# Editing a helical minibinder against a DUF4252 protein

The starting design was a 64-residue minibinder with three helices, set against a DUF4252 domain-containing protein from Apibacter adventoris.

Target sequence: MNRKCLLLTLFLLGFIISGYSQDKLFDKFAHKNEVTSISVSKFLLKMIPDFDKQGIYISKVSDKIESAQMLYTSDKSLAKRMKKQTNKYATNKDYEAVFNRTHDTFSPSTFIKKDPDNKQYIDQTILFFDKGNHFFLIRIDGDNLTLEDVKNLLNK

Starting binder: MSEEEVIEIKEELIEALKEAGAETAEERIKFLKKIQNNSKTSKKTKQVADLLMFEIVLKVIASN

Here is the predicted structure of the unmutated complex.
């Protein structure tokens, strides 16, 4: 058996698996009729004026955000399933709950995935918002985000 | 796509929402999703519809 061929094969398999498996939480719900899936690139996220007036303060960290995906639903039973699966996914993966309590009444459930090679940085932030009859599951993909950046995203 | 193109498409979508009588966030999001699902809608317009829906959701999140 050629060790060089084996190493190349394992590398390609790892690359493919990693690319697909990281979206399983969002893919589970994105295709349901009661769910609206919204995806915004880095360029377009920078084009939203006055983010600071809109409840998530993306402008404080926007140079570090690579993309965002959002799932929206007004279906309460589906939202309960989404919240439950988010908690399961975060518990069974390299995610950590972030203490997100502030003086504000707004307090989403927040989970982070740290960069495995550089644990001071955060690769991904997941937010679950419950706003009356509106429920949002949000994924923010970033580069070199810190815990302070994530806390600043939600304050003010 | 240029910043000017984004602004122009966004203004066109906002006007289309007004003409459709879409008033609530849910109505506006459903209308924009319908535009995205139309096979004649350009890729640029589909991307700006995503941006506008994202903004609508952020306003809902901020509305307390």
């Amino acid at each position: 058996m050629n060790r060089k061929c084996l190493l190349l094969t394992l590398f390609l398999l790892g690359f493919i698996i990693s690319g697909y498996s990281q979206d399983k939480l969002f893919d589970k719900f994105a295709h349901k009729n009661e769910v609206t899936s919204i995806s915004v690139s880095k360029f377009l996220l920078k084009m939203i004026p006055d983010f600071d007036k809109q409840g998530i303060y993306i402008s404080k960290v926007s140079d570090k955000i690579e993309s965002a995906q959002m799932l929206y639903t007004s279906d309460k039973s589906l939202a309960k399933r989404m919240k439950k699966q988010t908690n399961k996914y975060a518990t069974n993966k390299d995610y950590e709950a972030v203490f997100n309590r502030t003086h504000d009444t707004f307090s989403p459930s927040t989970f982070i995935k740290k960069d495995p090679d550089n644990k001071q940085y955060i690769d991904q932030t997941i937010l679950f918002f419950d706003k009356g009859n509106h429920f949002f599951l949000i994924r923010i993909d970033g580069d070199n985000l810190t815990l302070e950046d994530v806390k600043n995203l939600l304050n003010k | 796509m240029s910043e000017e193109e984004v602004i122009e498409i966004k203004e066109e979508l906002i006007e289309a929402l007004k003409e459709a009588g879409a008033e609530t966030a849910e109505e506006r999001i459903k209308f924009l999703k319908k535009i995205q699902n139309n096979s004649k809608t350009s890729k640029k317009t589909k991307q700006v519809a995503d941006l506008l829906m994202f903004e609508i959701v952020l306003k809902v999140i901020a509305s307390n």

The binder's third helix lay across a largely hydrophobic surface formed by the target's strands and neighbouring helices and loops. Its first helix met target L44 and M47, while its second reached target T36, S37, Y72 and S74.

All structures were predicted, and the changes in binding were computed from those interfaces rather than measured. Each candidate was made from the best design so far, called the template, and compared with it. Edits always name binder residues.

## V6L

V6, in the first helix, rested against target L44 and M47. With leucine introduced, the predicted verdict for binding was impairment. L6 kept only M47, and binder D50 lost its hydrogen bond to the backbone of target S39. The longer side chain may have fitted poorly where valine sat.

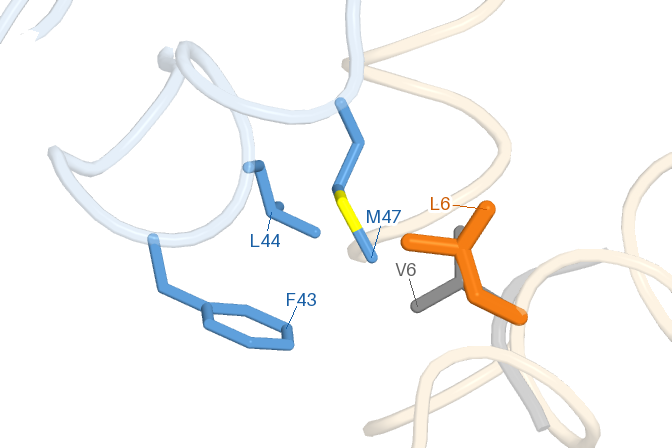
V6L beside target F43, L44 and M47, with the old side chain gray, the new one orange and target residues blue. Dashes in these pictures mark polar contacts in a single prediction; the text counts only contacts that most of the models share.

## F54N

F54, in the third helix, nestled among target I38, V40, L45, I48, A68 and M70. The F54N variant was predicted to bind far more weakly than the template. Asparagine traded that packing for a hydrogen bond to target Q54, and the pose shifted. A small polar amide was probably a poor substitute for a ring in such a greasy pocket.

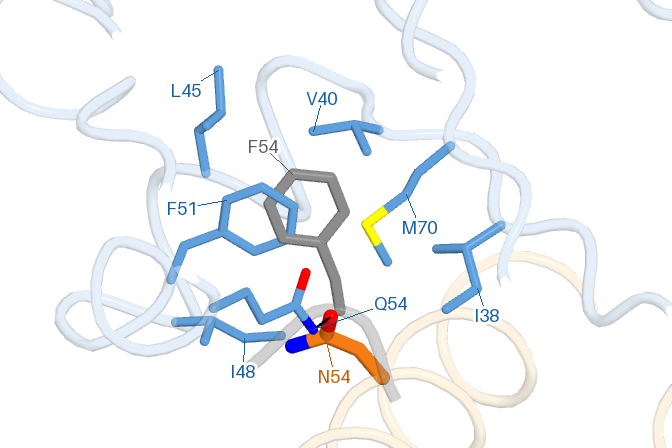
F54N with target I38, V40, L45, I48, F51, Q54 and M70.

## M1H/N64G

The binder's terminal residues only grazed the target, M1 at F43 and N64 at K131. Editing both made modelled binding much weaker. H1 had no stable contact, G64 still brushed K131, and binder D50 lost its bond to target S39. These small changes did not explain so large a drop.

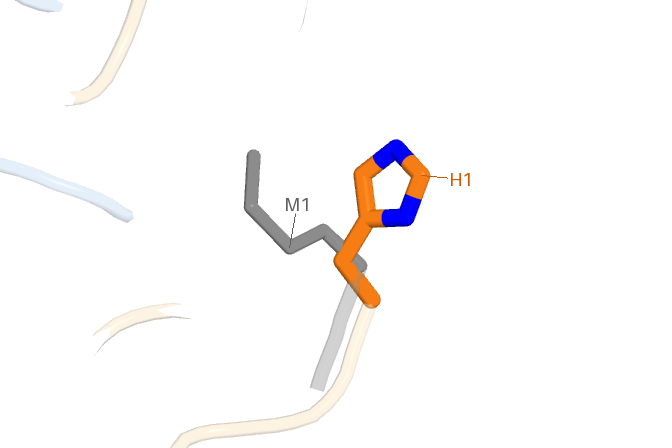
M1H, with the old binder laid onto the new pose and no target residue near enough to draw.

## L58F/A62P

In the third helix, L58 touched target F51 and I56, and A62 touched target Q54. The expected effect on affinity was detrimental. F58 reached target F51, Q54, M70 and F136, with a backbone hydrogen bond to Q54, while P62 made only glancing contacts. The pose moved, and binder F54 lost target L45 and A68. Either the bulky ring or a helix-disrupting proline could have been responsible.

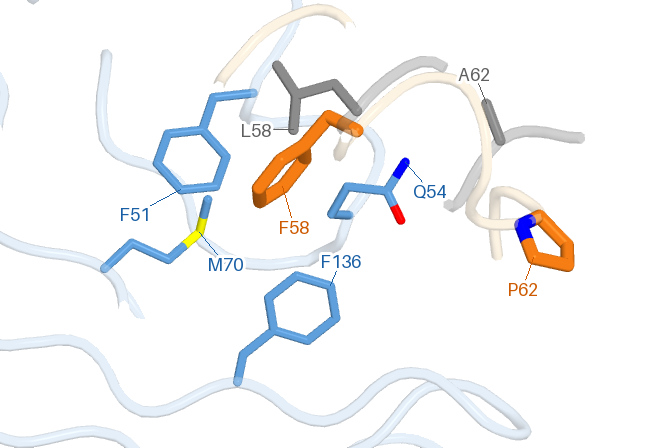
L58F/A62P near target F51, Q54, M70 and F136, with the old binder laid onto the new pose.

## L58I/N64Q

This candidate replaced L58, which lay against target F51 and I56, and N64, at the fringe of target K131. With both edits in, the computed verdict was essentially no change, and the template stayed. Isoleucine held target F51 but not I56, and glutamine skimmed target K156. A similarly sized aliphatic residue seemed tolerable at 58, at least in this pairing.

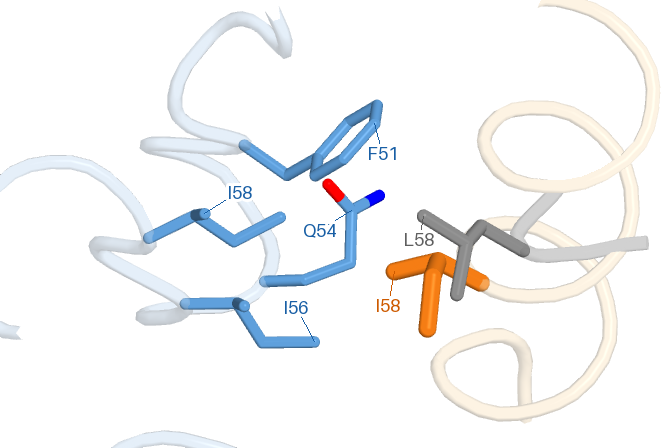
L58I with target F51, Q54, I56 and I58.

## I29M/F54L

I29, in the second helix, leaned on target T36 and Y72, while F54 occupied the hydrophobic pocket. This variant was expected to bind more weakly than the template. M29 only brushed target I38 and Y72, and L54 retained target V40, I48 and M70 but lost I38, L45 and A68. Leucine may have underfilled the pocket, though the looser packing at 29 could also have mattered.

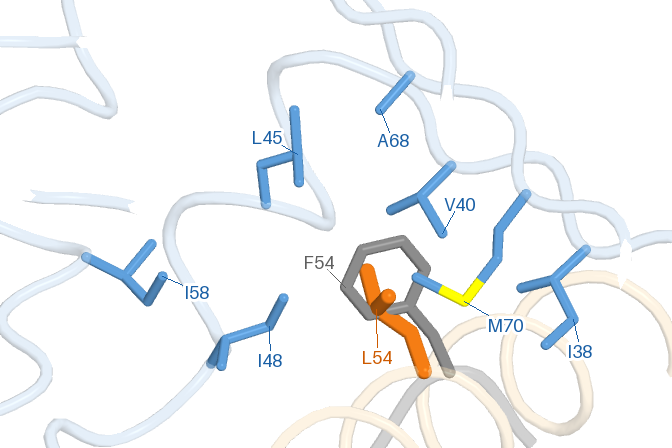
F54L among target I38, V40, L45, I48, I58, A68 and M70.

## M53L

M53, in the third helix, lay on target I38. Leucine made predicted binding weaker. It touched the same residue, so the contacts offered no explanation. Possibly the flexible, unbranched methionine followed the strand's surface more closely.

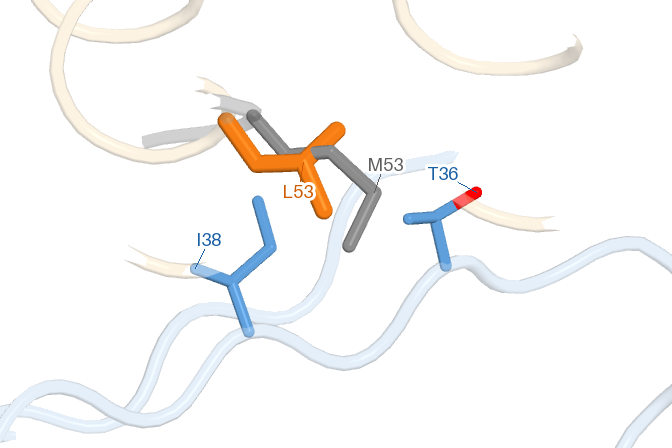
M53L beside target T36 and I38.

## E55D/I61L

E55 touched target I48. Farther along the third helix, I61 sat against target I56, F129 and F136, and its backbone hydrogen-bonded to target K131. The modelled effect on affinity was unfavorable. D55 scarcely reached the target, and binder D50 lost its bond to target S39. L61 kept the old contacts and added packing against target F106 and K131, so suspicion fell on the shortened acid, although this pair could not establish that.

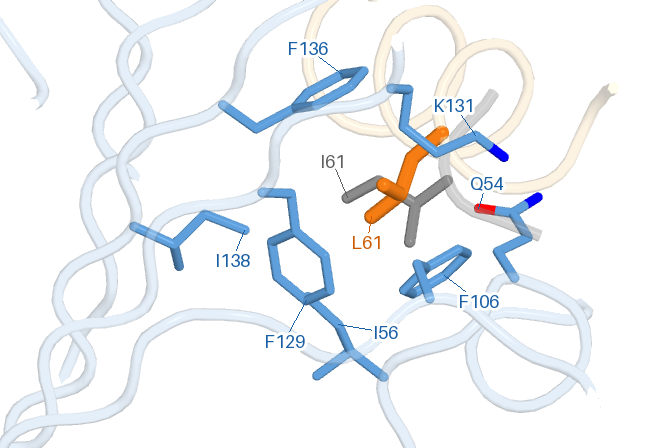
I61L with target Q54, I56, F106, F129, K131, F136 and I138.

## E26T

E26, in the second helix, formed a hydrogen bond with target S74. With threonine there, the predicted verdict was little or no change, and the edit was not kept. T26 lost the bond and only skirted target Y72 and H134, while binder I7 picked up target M47. The hydrogen bond apparently contributed little, as is common where water competes for polar groups.

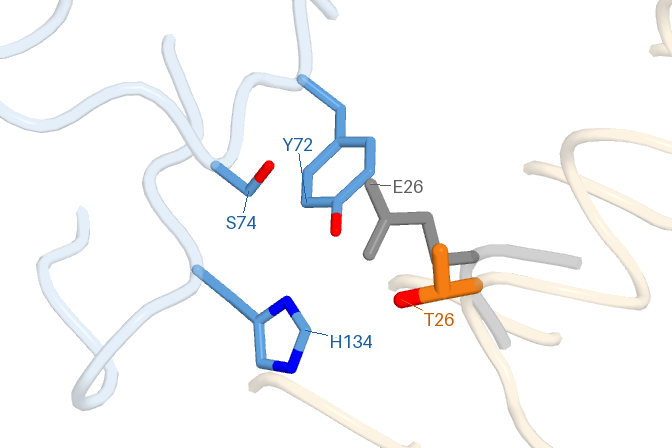
E26T near target Y72, S74 and H134.

## D50E

D50, in the third helix, lay against target I38 and S39 and hydrogen-bonded to the S39 backbone. The D50E variant was computed to bind more weakly than the template. Glutamate preserved those contacts, but binder V6 and L51 lost target L44, and binder F54 lost target A68. Despite some new contacts elsewhere, accommodating the longer acid may have unsettled the nearby packing.

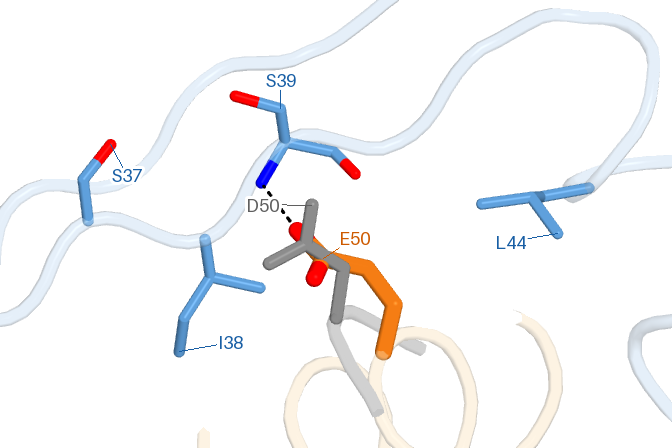
D50E with target S37, I38, S39 and L44.

## E3R/D50P

E3, in the first helix, touched target M47, and D50 held the target strand at I38 and S39. Together the edits made predicted binding weaker. R3 still met M47, whereas P50 barely reached the strand. Proline has no side-chain hydrogen-bond acceptor and can distort a helix, which made it the likelier cause, but the charge reversal at 3 was not tested separately.

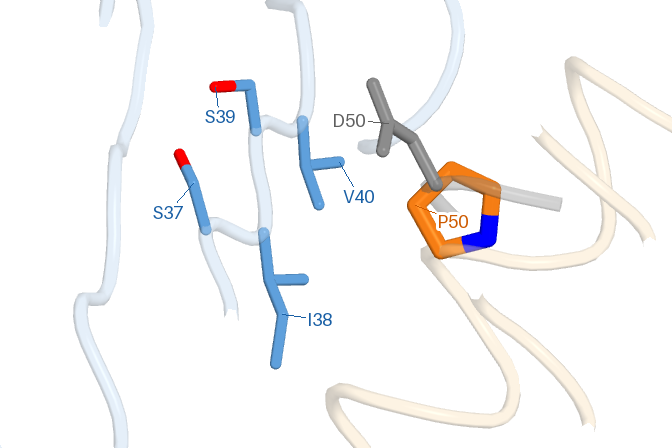
D50P beside target S37, I38, S39 and V40.

## E55D

Here E55, which rested on target I48, was edited alone. The expected effect on affinity was detrimental. Aspartate touched target F51 instead, binder V6 lost target L44, and binder D50 lost both its packing on target I38 and its bond to S39. Glutamate's extra reach and greater helix propensity probably suited this position, and this edit could have accounted for the E55D/I61L result.

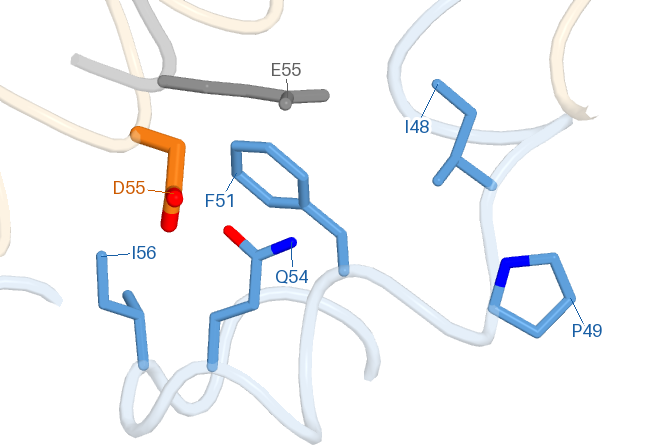
E55D with target I48, P49, F51, Q54 and I56.

## I61L/N64H

I61 sat among target I56, F129 and F136 with a backbone bond to K131, the target residue that N64 grazed. With both replaced, the modelled verdict was about even, so the template was retained. L61 kept the hydrophobic contacts and added target G55, and H64 settled against target K131 and H134. The backbone bond at 61 disappeared, as did binder D50's bond to target S39, so gains and losses may have cancelled.

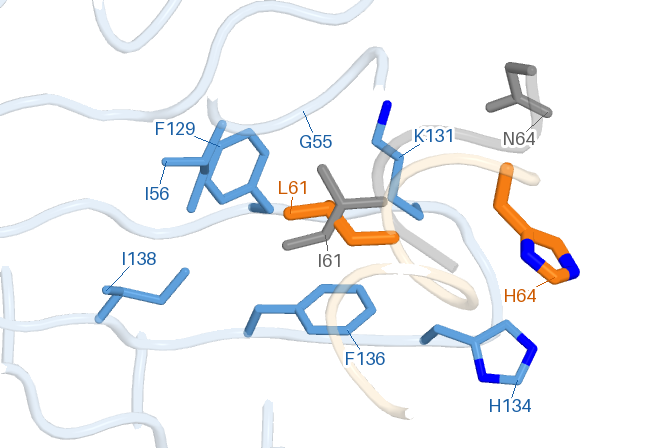
I61L/N64H with target G55, I56, F129, K131, H134, F136 and I138.

## K33R/V60M

K33, in the second helix, touched target T36 and hydrogen-bonded to the backbone of target S37. V60, in the third, met target H134 and F136. This variant was predicted to bind more strongly and became the template. R33 kept T36 without the hydrogen bond, while M60 extended to target Y72 as well as H134 and F136. Binder E55 also gained target F51, and binder L58 gained target I48. Methionine packs well against aromatic rings and plausibly helped, but neither edit was isolated.

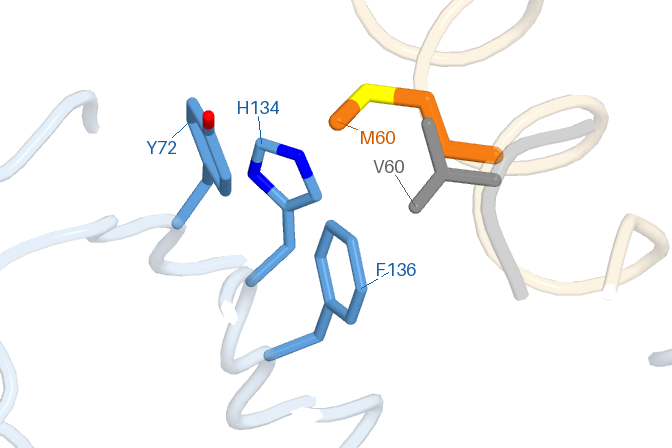
V60M against target Y72, H134 and F136.

## L51Q/F54N

In the K33R/V60M template, L51 covered target L44 and I48, and F54 filled its pocket, now also touching target I58. The two edits made expected binding far weaker. No reliable pose emerged, so no new contacts could be assigned. Stripping hydrophobic side chains from the middle of the interface probably left little to seat the helix. F54N had been very costly alone, which left the share of L51Q unknown.

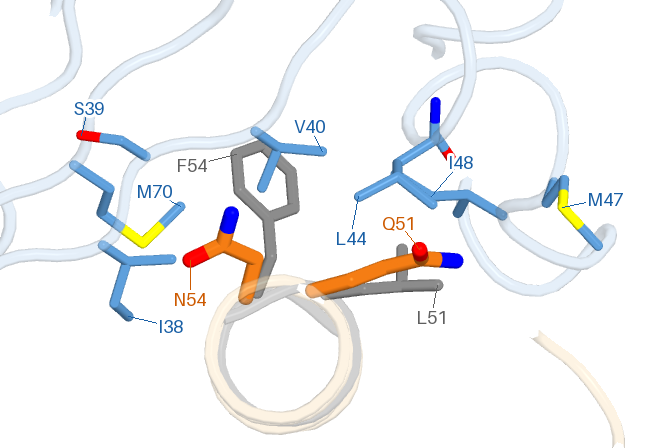
L51Q/F54N laid onto the template's pose, with target I38, S39, V40, L44, M47, I48 and M70.

## A62G

A62, near the end of the third helix, touched target Q54. The predicted effect of glycine on affinity was beneficial, and A62G joined K33R/V60M in the template. G62 only skimmed target K53, Q54 and G55, and binder E55 lost target F51, so added packing did not explain the gain. Removing the methyl group may have eased crowding against the target loop or let the helix end more comfortably.

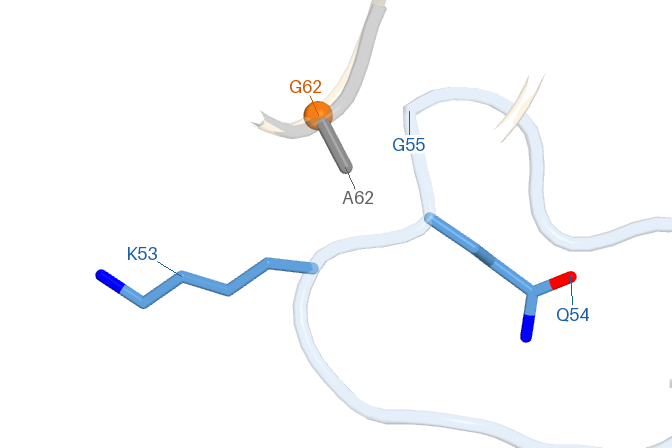
A62G beside target K53, Q54 and G55.

## E3V/E26T

In the updated template, E3 touched target F43 and M47, while E26 hydrogen-bonded to target Y72 and lay against target H134. With both edits introduced, the computed verdict was no real change, and neither was adopted. V3 kept only F43, and T26 barely met its predecessor's partners. As with E26T alone, the hydrogen bond seemed dispensable.

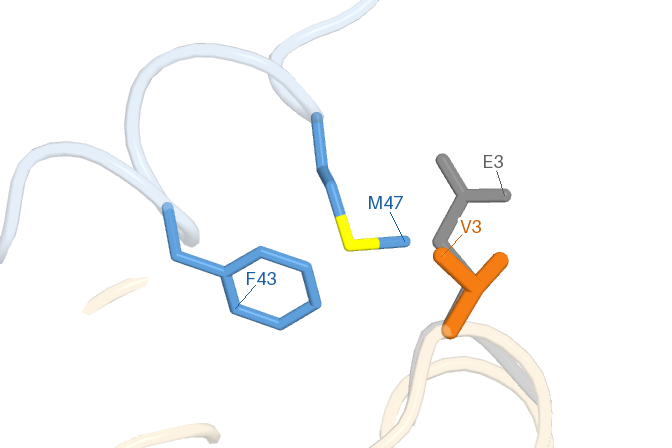
E3V with target F43 and M47.

## V6F

V6 now fitted against target F43, L44 and M47. The V6F variant was expected to bind far more weakly than the template. The ring touched target M47 and I48 but not F43 or L44. Binder E3 lost target F43, binder L58 lost target I48, and binder D50 lost its bond to target S39. Read alongside V6L, this suggested a tight space where added bulk disturbed neighbouring contacts.

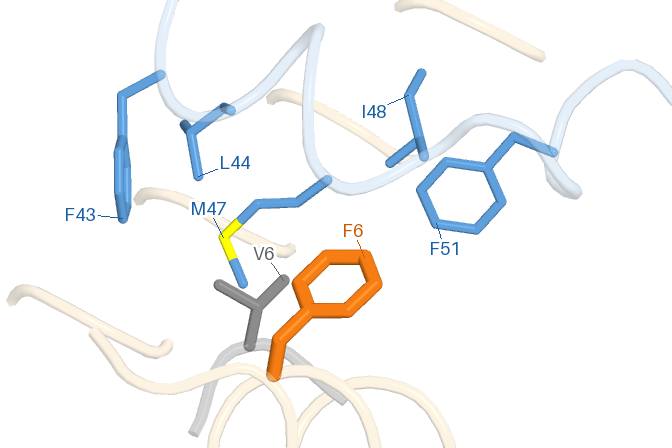
V6F with target F43, L44, M47, I48 and F51.

## E26A/E55H

E26 engaged target Y72 and H134, and E55 lay along target I48 and P49. Replacing both made modelled binding much weaker. A26 scarcely touched Y72, H55 kept I48 but lost P49, and binder E3 lost target F43. Since position 26 had tolerated threonine and 55 had not tolerated aspartate, histidine was the likelier cause, though alanine may have contributed.

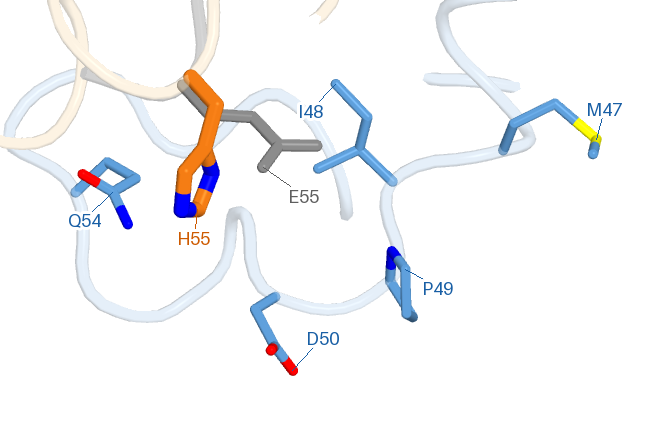
E55H with target M47, I48, P49, D50 and Q54.

## The final design and what the target favors

The best design was K33R/V60M/A62G. It was predicted to bind far better than the start, with a confidently modelled interface.

Final binder: MSEEEVIEIKEELIEALKEAGAETAEERIKFLRKIQNNSKTSKKTKQVADLLMFEIVLKMIGSN

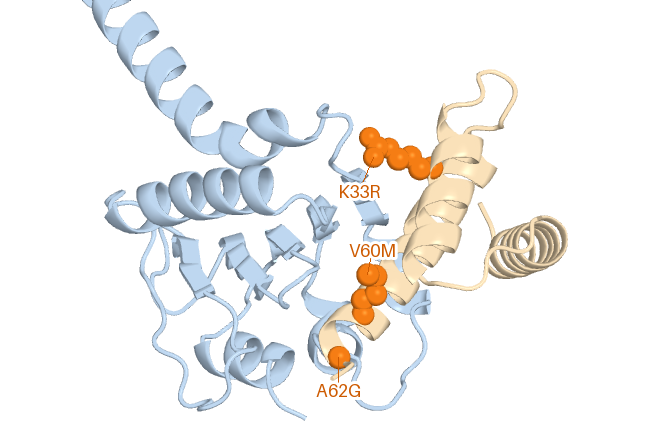
The final complex, with the target pale blue, the binder pale orange and side chains that differ from the start as orange spheres.

The predictions favored a hydrophobic third helix centred on F54, whose ring filled the pocket of target I38, V40, L45, I48, I58, A68 and M70. Binder L51, V57, L58 and I61 extended that nonpolar face, and in paired edits 58 and 61 tolerated swaps between leucine and isoleucine. Methionine was preferred to leucine at 53, against target I38, and a compact valine was preferred at 6, against target F43, L44 and M47.

Among the binder's acids, the models favored aspartate at 50, by the backbone of target S39, and glutamate at 55, along target I48 and P49. Positions 3 and 26 appeared more forgiving. The predicted gains came from glycine at 62, beside the target's K53–G55 loop, and from the pairing of arginine at 33, near target V35 and T36, with methionine at 60, across target Y72, H134 and F136.

The predictions argued against a small polar residue at 54, extra bulk at 6 and changing the length of either acid at 50 or 55. Prolines in the third helix appeared only in paired edits, but both pairs ranked lower. The termini also warranted care, since M1H/N64G was predicted to be very costly even though the residues it replaced hardly touched the target.